# Minibinder design against a bacterial Nudix hydrolase domain

The target is a bacterial protein containing a Nudix hydrolase domain.

Target sequence: MSFRLAAYAVCIEDGRVLLARHVPPEGGSNWTLPGGRVEQGEDPFDAVIREVAEETGCAAVVDRLLGVDSRLIPAACARAGVEHQNVGIFYRVRITGGRLRPEPNGEIAESVWTPIPDVAFLRRSSLVDIGLTLAQTLPATGHVAAVPVGGLIQH

Starting binder, 69 residues: SRRPFRSPADRERDRRGLRRAIAEFERWLEAYRAAEAAGGAGESPEERRERRERIRNLEEILRALRAAL

Here is the predicted structure of the unmutated complex.
């Protein structure tokens, strides 16, 4: 079994959410939130800012913590065929500068300000639905119940 | 049709992952609190405010993780 601690950015401006299109080397694509692994010794607050810069080219600030989600990915659904635990830290994030561009030497082909009503029609990671639900409901516990899945969490 | 709930084993695996994350954040919070208590020669008011904000952020994360157990 593998374990991942990750930090994700929910950037919402003018009824649009910033989404990143993940394209693995084997092809296909899946929309997700900007974000990724919290590195050893890294504060998740710093990790989310770093990941936004790496994946989108933009500078950002954290406005607040939205919540957390822990999700077990069965081996049958996991990219490496090994059961995978993902603990995601979700932040409300605001873009402060830079221009959107593809991730150099990475798997994010583009990032797009997407109208929130359009999200339902995208092939996407469940992280998107979790992040939007957290941002829209702001639960006092920082946790949301089961969220309908439009796609699998990427590995 | 009726859908089964997650098994007790699946729920326990989720709790193990949450406890691991909690332990990691507790270690970071302890380090930040030790630095706050020690203070620092030449530390600016801005550096102190930033450290206090990071402590508050870690405390919020821990509350959310514990609530999800």
């Amino acid at each position: 079994m593998s374990f991942r601690l990750a930090a994700y950015a929910v950037c919402i401006e003018d009824g649009r959410v910033l989404l990143a299109r993940h394209v693995p080397p084997e092809g296909g694509s899946n929309w997700t939130l900007p974000g990724g692994r919290v590195e050893q010794g890294e504060d998740p607050f710093d990790a989310v800012i770093r990941e936004v810069a790496e994946e989108t080219g933009c500078a950002a600030v954290v406005d607040r913590l939205l919540g957390v989600d822990s999700r077990l990915i069965p081996a049958a659904c996991a990219r490496a065929g090994v059961e995978h635990q993902n603990v995601g830290i979700f932040y409300r994030v605001r873009i402060t500068g830079g221009r959107l561009r593809p991730e150099p030497n990475g798997e994010i082909a583009e990032s797009v300000w997407t109208p929130i009503p359009d999200v339902a029609f995208l092939r996407r990671s469940s992280l998107v639905d979790i992040g939007l639900t957290l941002a829209q409901t702001l639960p006092a516990t920082g946790h949301v119940a089961a969220v309908p899945v439009g796609g699998l969490i990427q590995h | 049709s009726r859908r089964p709930f997650r098994s007790p084993a699946d729920r326990e695996r989720d709790r193990r992952g949450l406890r691991r994350a909690i332990a990691e954040f507790e270690r970071w919070l302890e380090a930040y609190r030790a630095a706050e208590a020690a203070g620092g020669a030449g530390e600016s008011p801005e550096e102190r405010r930033e450290r206090r904000e990071r402590i508050r952020n870690l405390e919020e994360i821990l509350r959310a993780l514990r609530a999800a157990l």

The site on the target is largely a face of strands, including F3, L5, V68, S70, V87 and I89. Beside it lie an acidic stretch from E42 to D46 and a loop from A140 to H143. The binder lays two helices across this surface.

All structures and binding effects described here are inferred by computation, not observed in experiments. Mutations always refer to the binder, and each design is compared with the working design, the best one so far.

## 1. L18→M + W28→Q

Predicted binding strength for L18→M + W28→Q is far higher than for the starting binder. Both positions lie in the first helix. M18 rests against target S70, as the leucine does. The W28 ring packs on target L5, E42 and P44, whereas Q28 hydrogen-bonds to the E42 backbone, which may suit this polar edge better. Binder D14 also gains a hydrogen bond to target S70. Neither mutation can take sole credit, and both enter the working design.

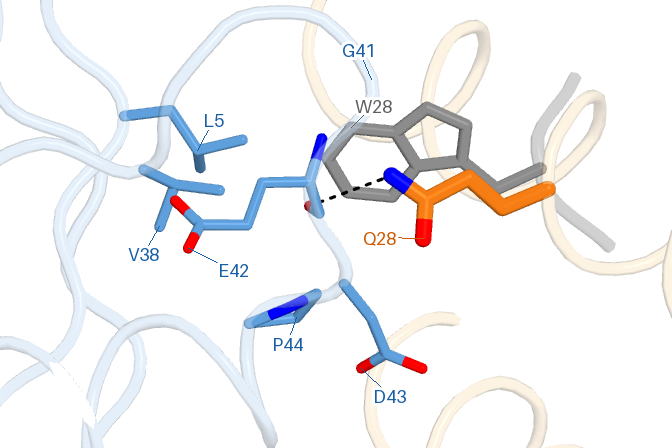
W28→Q near target L5, E42 and P44, with the old side chain gray, the new one orange and target residues blue. Only one of the repeated predictions is pictured each time, with dashes for its possible hydrogen bonds; some don't hold up in repeat predictions, and the text doesn't count them.

## 2. R20→Q + Q28→E

Swapped into the working design, R20→Q + Q28→E severely impairs predicted binding, leaving no reliable model of the complex. Binder R20 ordinarily lies against target F3. Glutamate at 28 cannot donate a side-chain hydrogen bond and would put negative charge beside target E42 and D43, although either mutation could be responsible.

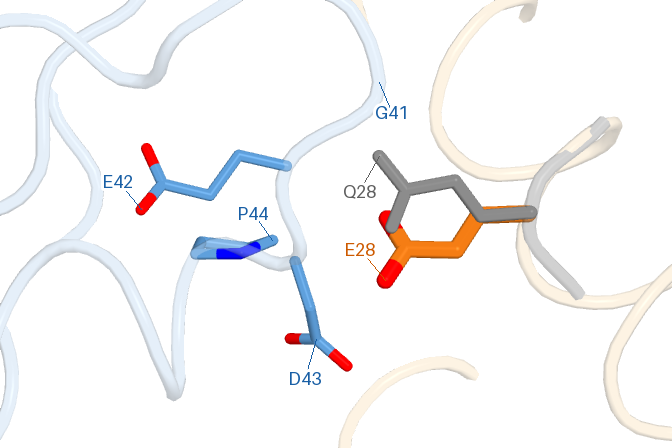
Q28→E overlaid on the working design's pose, beside target G41 through P44.

## 3. A21→D

The A21→D variant's computed affinity decreases sharply, and its placement becomes uncertain. Binder A21, in the first helix, only grazes target F3, L5 and V87. Aspartate would probably have to shed water among these hydrophobic groups with nothing to balance its charge.

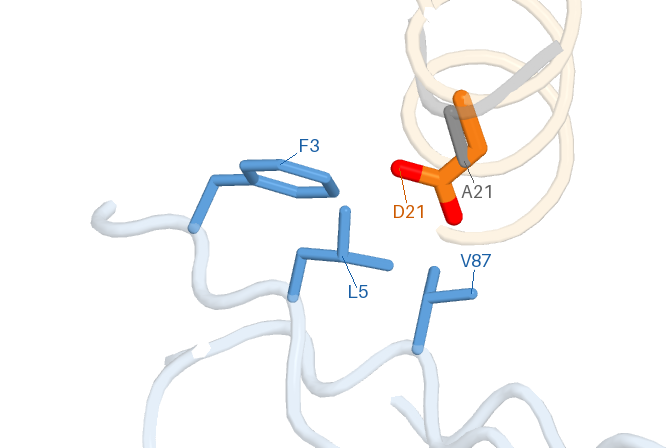
A21→D overlaid on the working design's pose, facing target F3, L5 and V87.

## 4. E24→K

E24→K probably impairs binding, according to the prediction. In the first helix, E24 just brushes target Q40 and G41. Lysine instead packs on target L5, and binder G17 gains a backbone hydrogen bond to target Q85. These added contacts do not explain the decline.

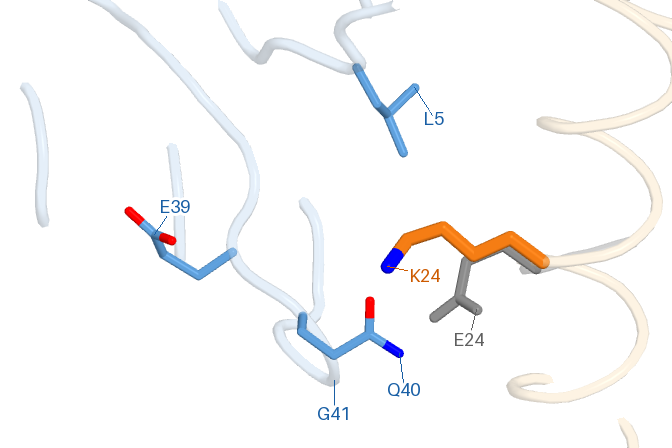
E24→K near target L5, E39, Q40 and G41.

## 5. A21→N

Binding strength for A21→N is modelled as far lower than for the working design, with no dependable pose. Asparagine is neutral, so charge alone is unlikely to explain the aspartate result. The hydrophobic patch around target V87 may reject anything more polar or bulky than alanine.

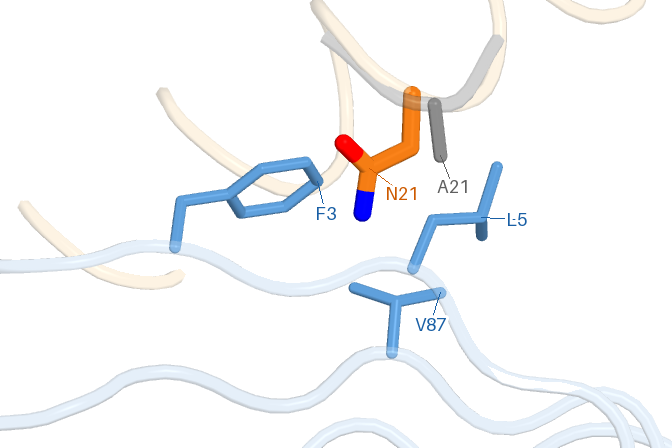
A21→N overlaid on the working design's pose, facing target F3, L5 and V87.

## 6. D14→L + L65→Q

Introducing D14→L + L65→Q greatly weakens predicted binding, and the binder cannot be placed with confidence. D14 hydrogen-bonds to target S70 and Q85, which a leucine side chain cannot do. Binder L65, in the second helix, packs on target V68, a poor partner for polar glutamine. Either mismatch might suffice.

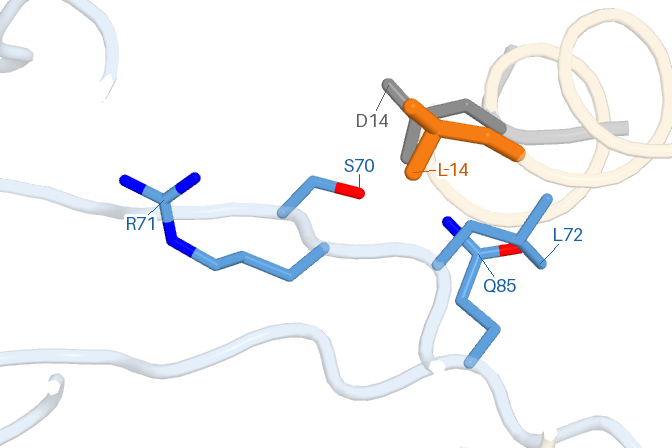
D14→L overlaid on the working design's pose, near target S70, R71, L72 and Q85.

## 7. E53→D + R54→V

Expected affinity falls steeply for E53→D + R54→V, and no trustworthy complex emerges. In the second helix, E53 lies against target F45, while R54 forms salt bridges with target D43 and D46. Valine cannot make those bridges, a plausible cause, though the shorter side chain at 53 may contribute.

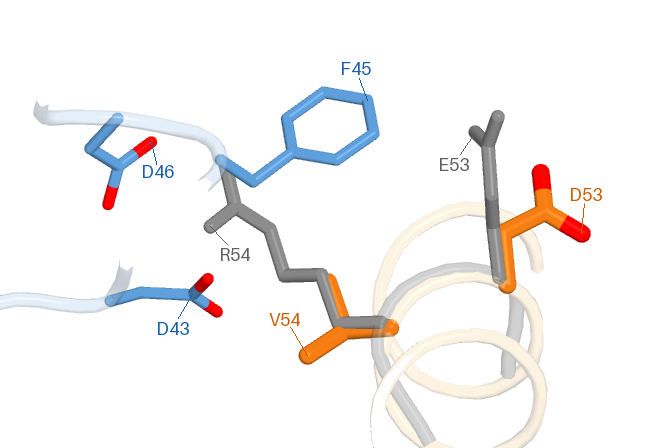
E53→D + R54→V overlaid on the working design's pose, beside target D43, F45 and D46.

## 8. E53→R

E53→R is predicted to improve binding. Arginine preserves the packing on target F45 and adds a hydrogen bond to the backbone of target V62. Its reach and hydrogen-bond donors likely help, as may its positive charge near an acidic surface. Binder D10 also loses an unfavorable approach to target E83. R53 joins the working design.

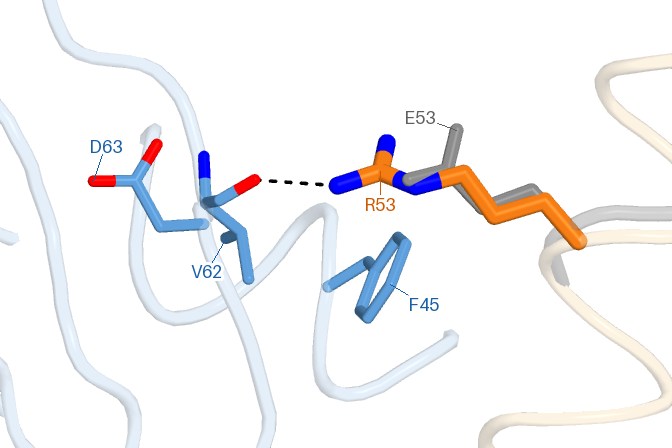
E53→R near target F45, V62 and D63.

## 9. A64→T

Computed binding strength for A64→T is much lower than for the working design. In the second helix, A64 packs on target V68 and G142. Threonine keeps both contacts and adds packing and a backbone hydrogen bond to target H143, so lost contacts are not the explanation. Threonine is polar and branches at its beta carbon, which may suit this helical position poorly.

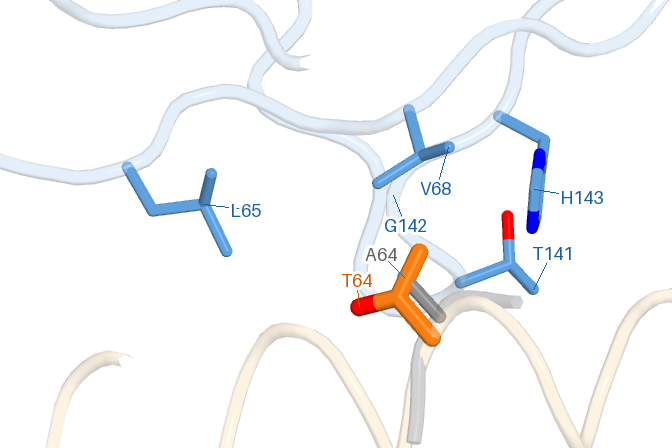
A64→T near target V68, G142 and H143.

## 10. A64→L

Placed in the working design, A64→L boosts predicted binding. Leucine packs on target T141 as well as V68 and G142. Binder L58 gains contact with target P44, while binder A68 loses target H143 and binder D10 again nears target E83. Unlike threonine, leucine is nonpolar and comfortable in a helix, so it plausibly fills the space without strain. L64 is carried forward.

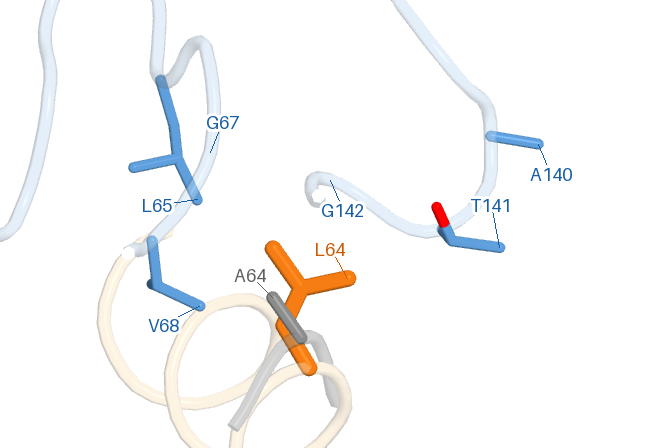
A64→L near target V68, T141 and G142.

## 11. A21→W

The A21→W variant's modelled affinity drops substantially. Tryptophan trades alanine's contact with target V87 for packing on target F3, L5 and V38. Meanwhile, binder R13 stops packing on target M1 and L72, and binder D14 on target S70. The large ring may displace the first helix, suggesting that size matters here as well as polarity.

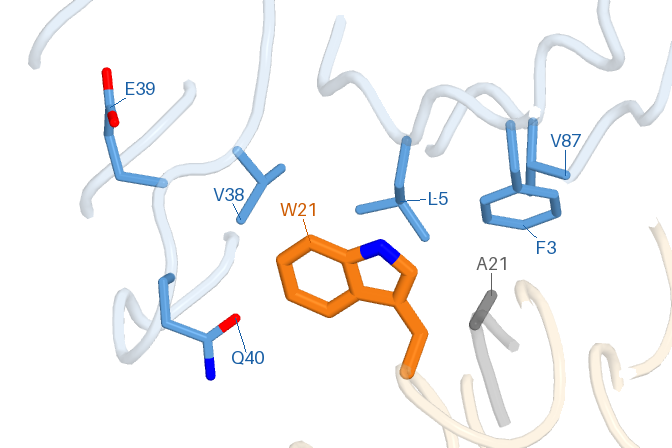
A21→W among target F3, L5, V38 and V87.

## 12. L65→V

L65→V probably impairs binding severely, judging by the model. Valine still touches target V68, but binder L58 loses target P44, and binder L64 exchanges target T141 for target L65 and H143. A shorter, beta-branched side chain may change how the second helix sits.

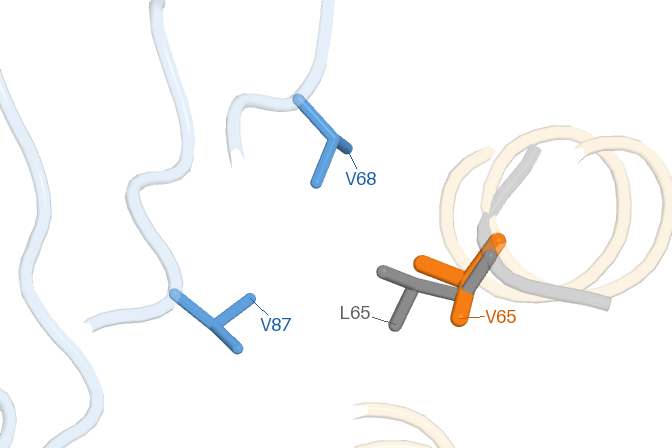
L65→V near target V68 and V87.

## 13. L58→M

Predicted binding strength for L58→M is about level with the working design. In the second helix, leucine packs on target P44, whereas methionine meets the neighboring D43. The position appears to accept either hydrophobic side chain, and L58 stays.

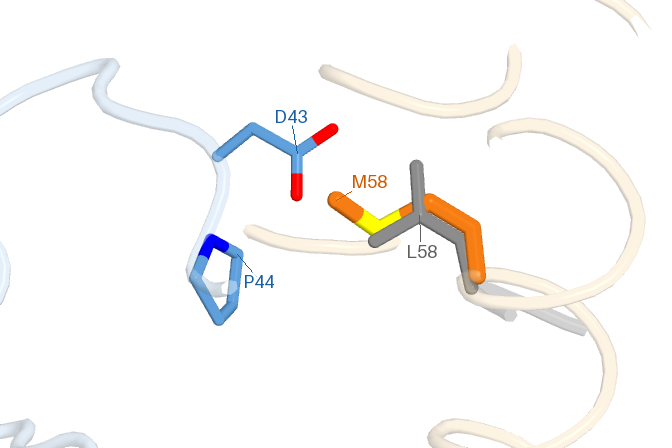
L58→M beside target D43 and P44.

## 14. E50→D

Substituting E50→D leaves computed binding essentially unaltered. E50, in the second helix, only skims target F45, and aspartate makes no lasting target contact. There seems to be little to lose at this peripheral position, and E50 is retained.

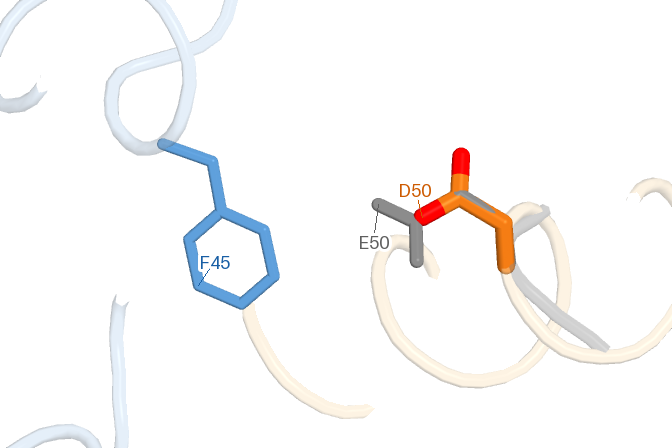
E50→D near target F45.

## 15. R13→K + R63→K

Expected affinity is roughly maintained with R13→K + R63→K. Lysine at 13 keeps the salt bridge to target E83 and the packing on target M1, but loses target L72. R63 scarcely reaches target A140, and K63 has no stable target contact. Preserving the charge at 13 may be enough. Neither mutation is adopted.

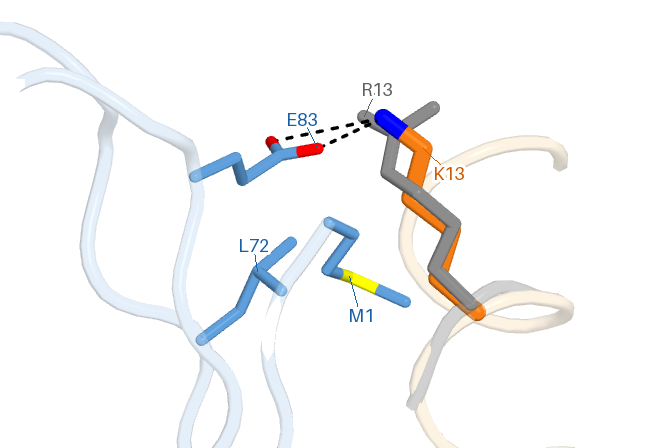
R13→K near target M1, L72 and E83.

## 16. A21→S + R54→E

A21→S + R54→E is predicted to weaken binding drastically, with no credible pose remaining. Serine would bring a hydroxyl toward hydrophobic target V87. Glutamate would replace the salt bridges to target D43 and D46 with likely repulsion. Their separate effects cannot be resolved.

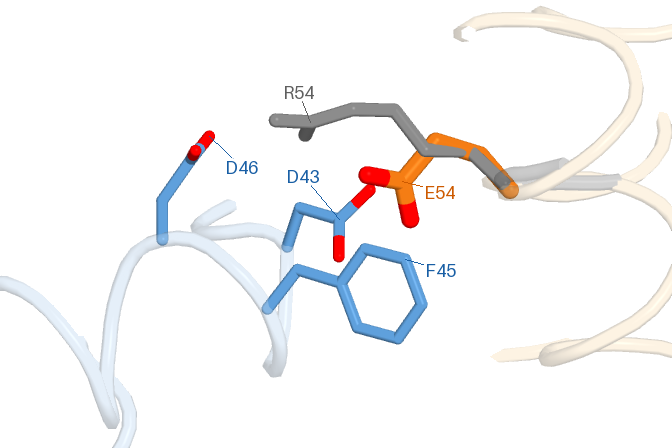
R54→E overlaid on the working design's pose, beside target D43, F45 and D46.

## 17. M18→N + R63→M

Modelled binding strength for M18→N + R63→M is lower than for the working design. N18 hydrogen-bonds to target S70 where methionine packs against it. Binder D14 swaps its own hydrogen bond to S70 for a backbone one, and binder D10 loses target L72. M63 forms no persistent target contact. Disturbance around S70 is a plausible cause, but neither mutation is tested alone.

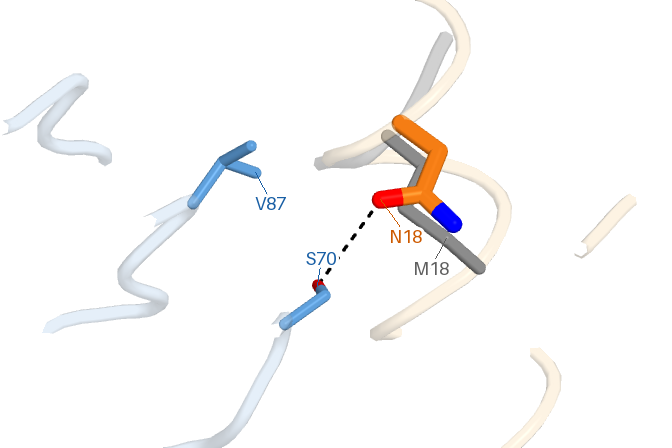
M18→N near target S70 and V87.

## What this target wants from a binder

The best is design 10, which carries L18→M, W28→Q, E53→R and A64→L and is predicted to bind far better than the starting binder.

Final sequence: SRRPFRSPADRERDRRGMRRAIAEFERQLEAYRAAEAAGGAGESPEERRERRRRIRNLEEILRLLRAAL

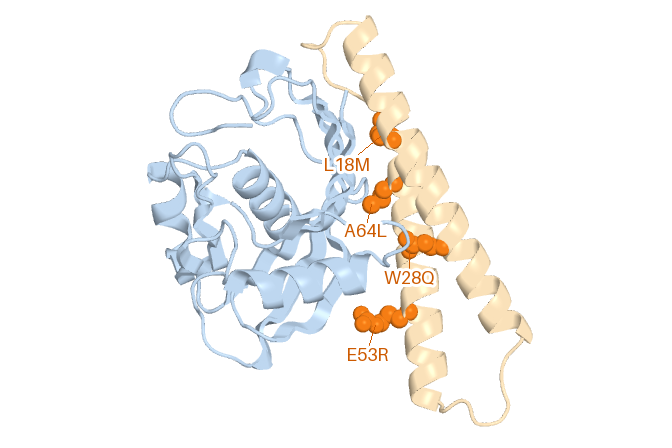
The final complex, with the target pale blue, the binder pale orange and side chains that differ from the start as orange spheres.

The predictions favor a hydrophobic center with well-matched side-chain sizes. Binder F25 and I61, never varied here, cover target L5, P44, L65 and I89 between them. Position 21 prefers small, nonpolar alanine against target V87, while 64 and 65 prefer leucine against target V68. Position 58 takes leucine or methionine.

Around that center, the models favor specific polar partners: arginine at 53 for the target V62 backbone, and glutamate over lysine at 24, which in the final model hydrogen-bonds to the target G41 backbone. Paired mutations give less certain support to R54 for target D43 and D46, Q28 for the target E42 backbone, D14 and M18 beside target S70, and a positive charge at 13 for target E83.

The predictions argue against polar or bulky residues at 21, threonine at 64, valine at 65 and, more tentatively, acidic residues at 28 or 54 facing the target's acidic stretch.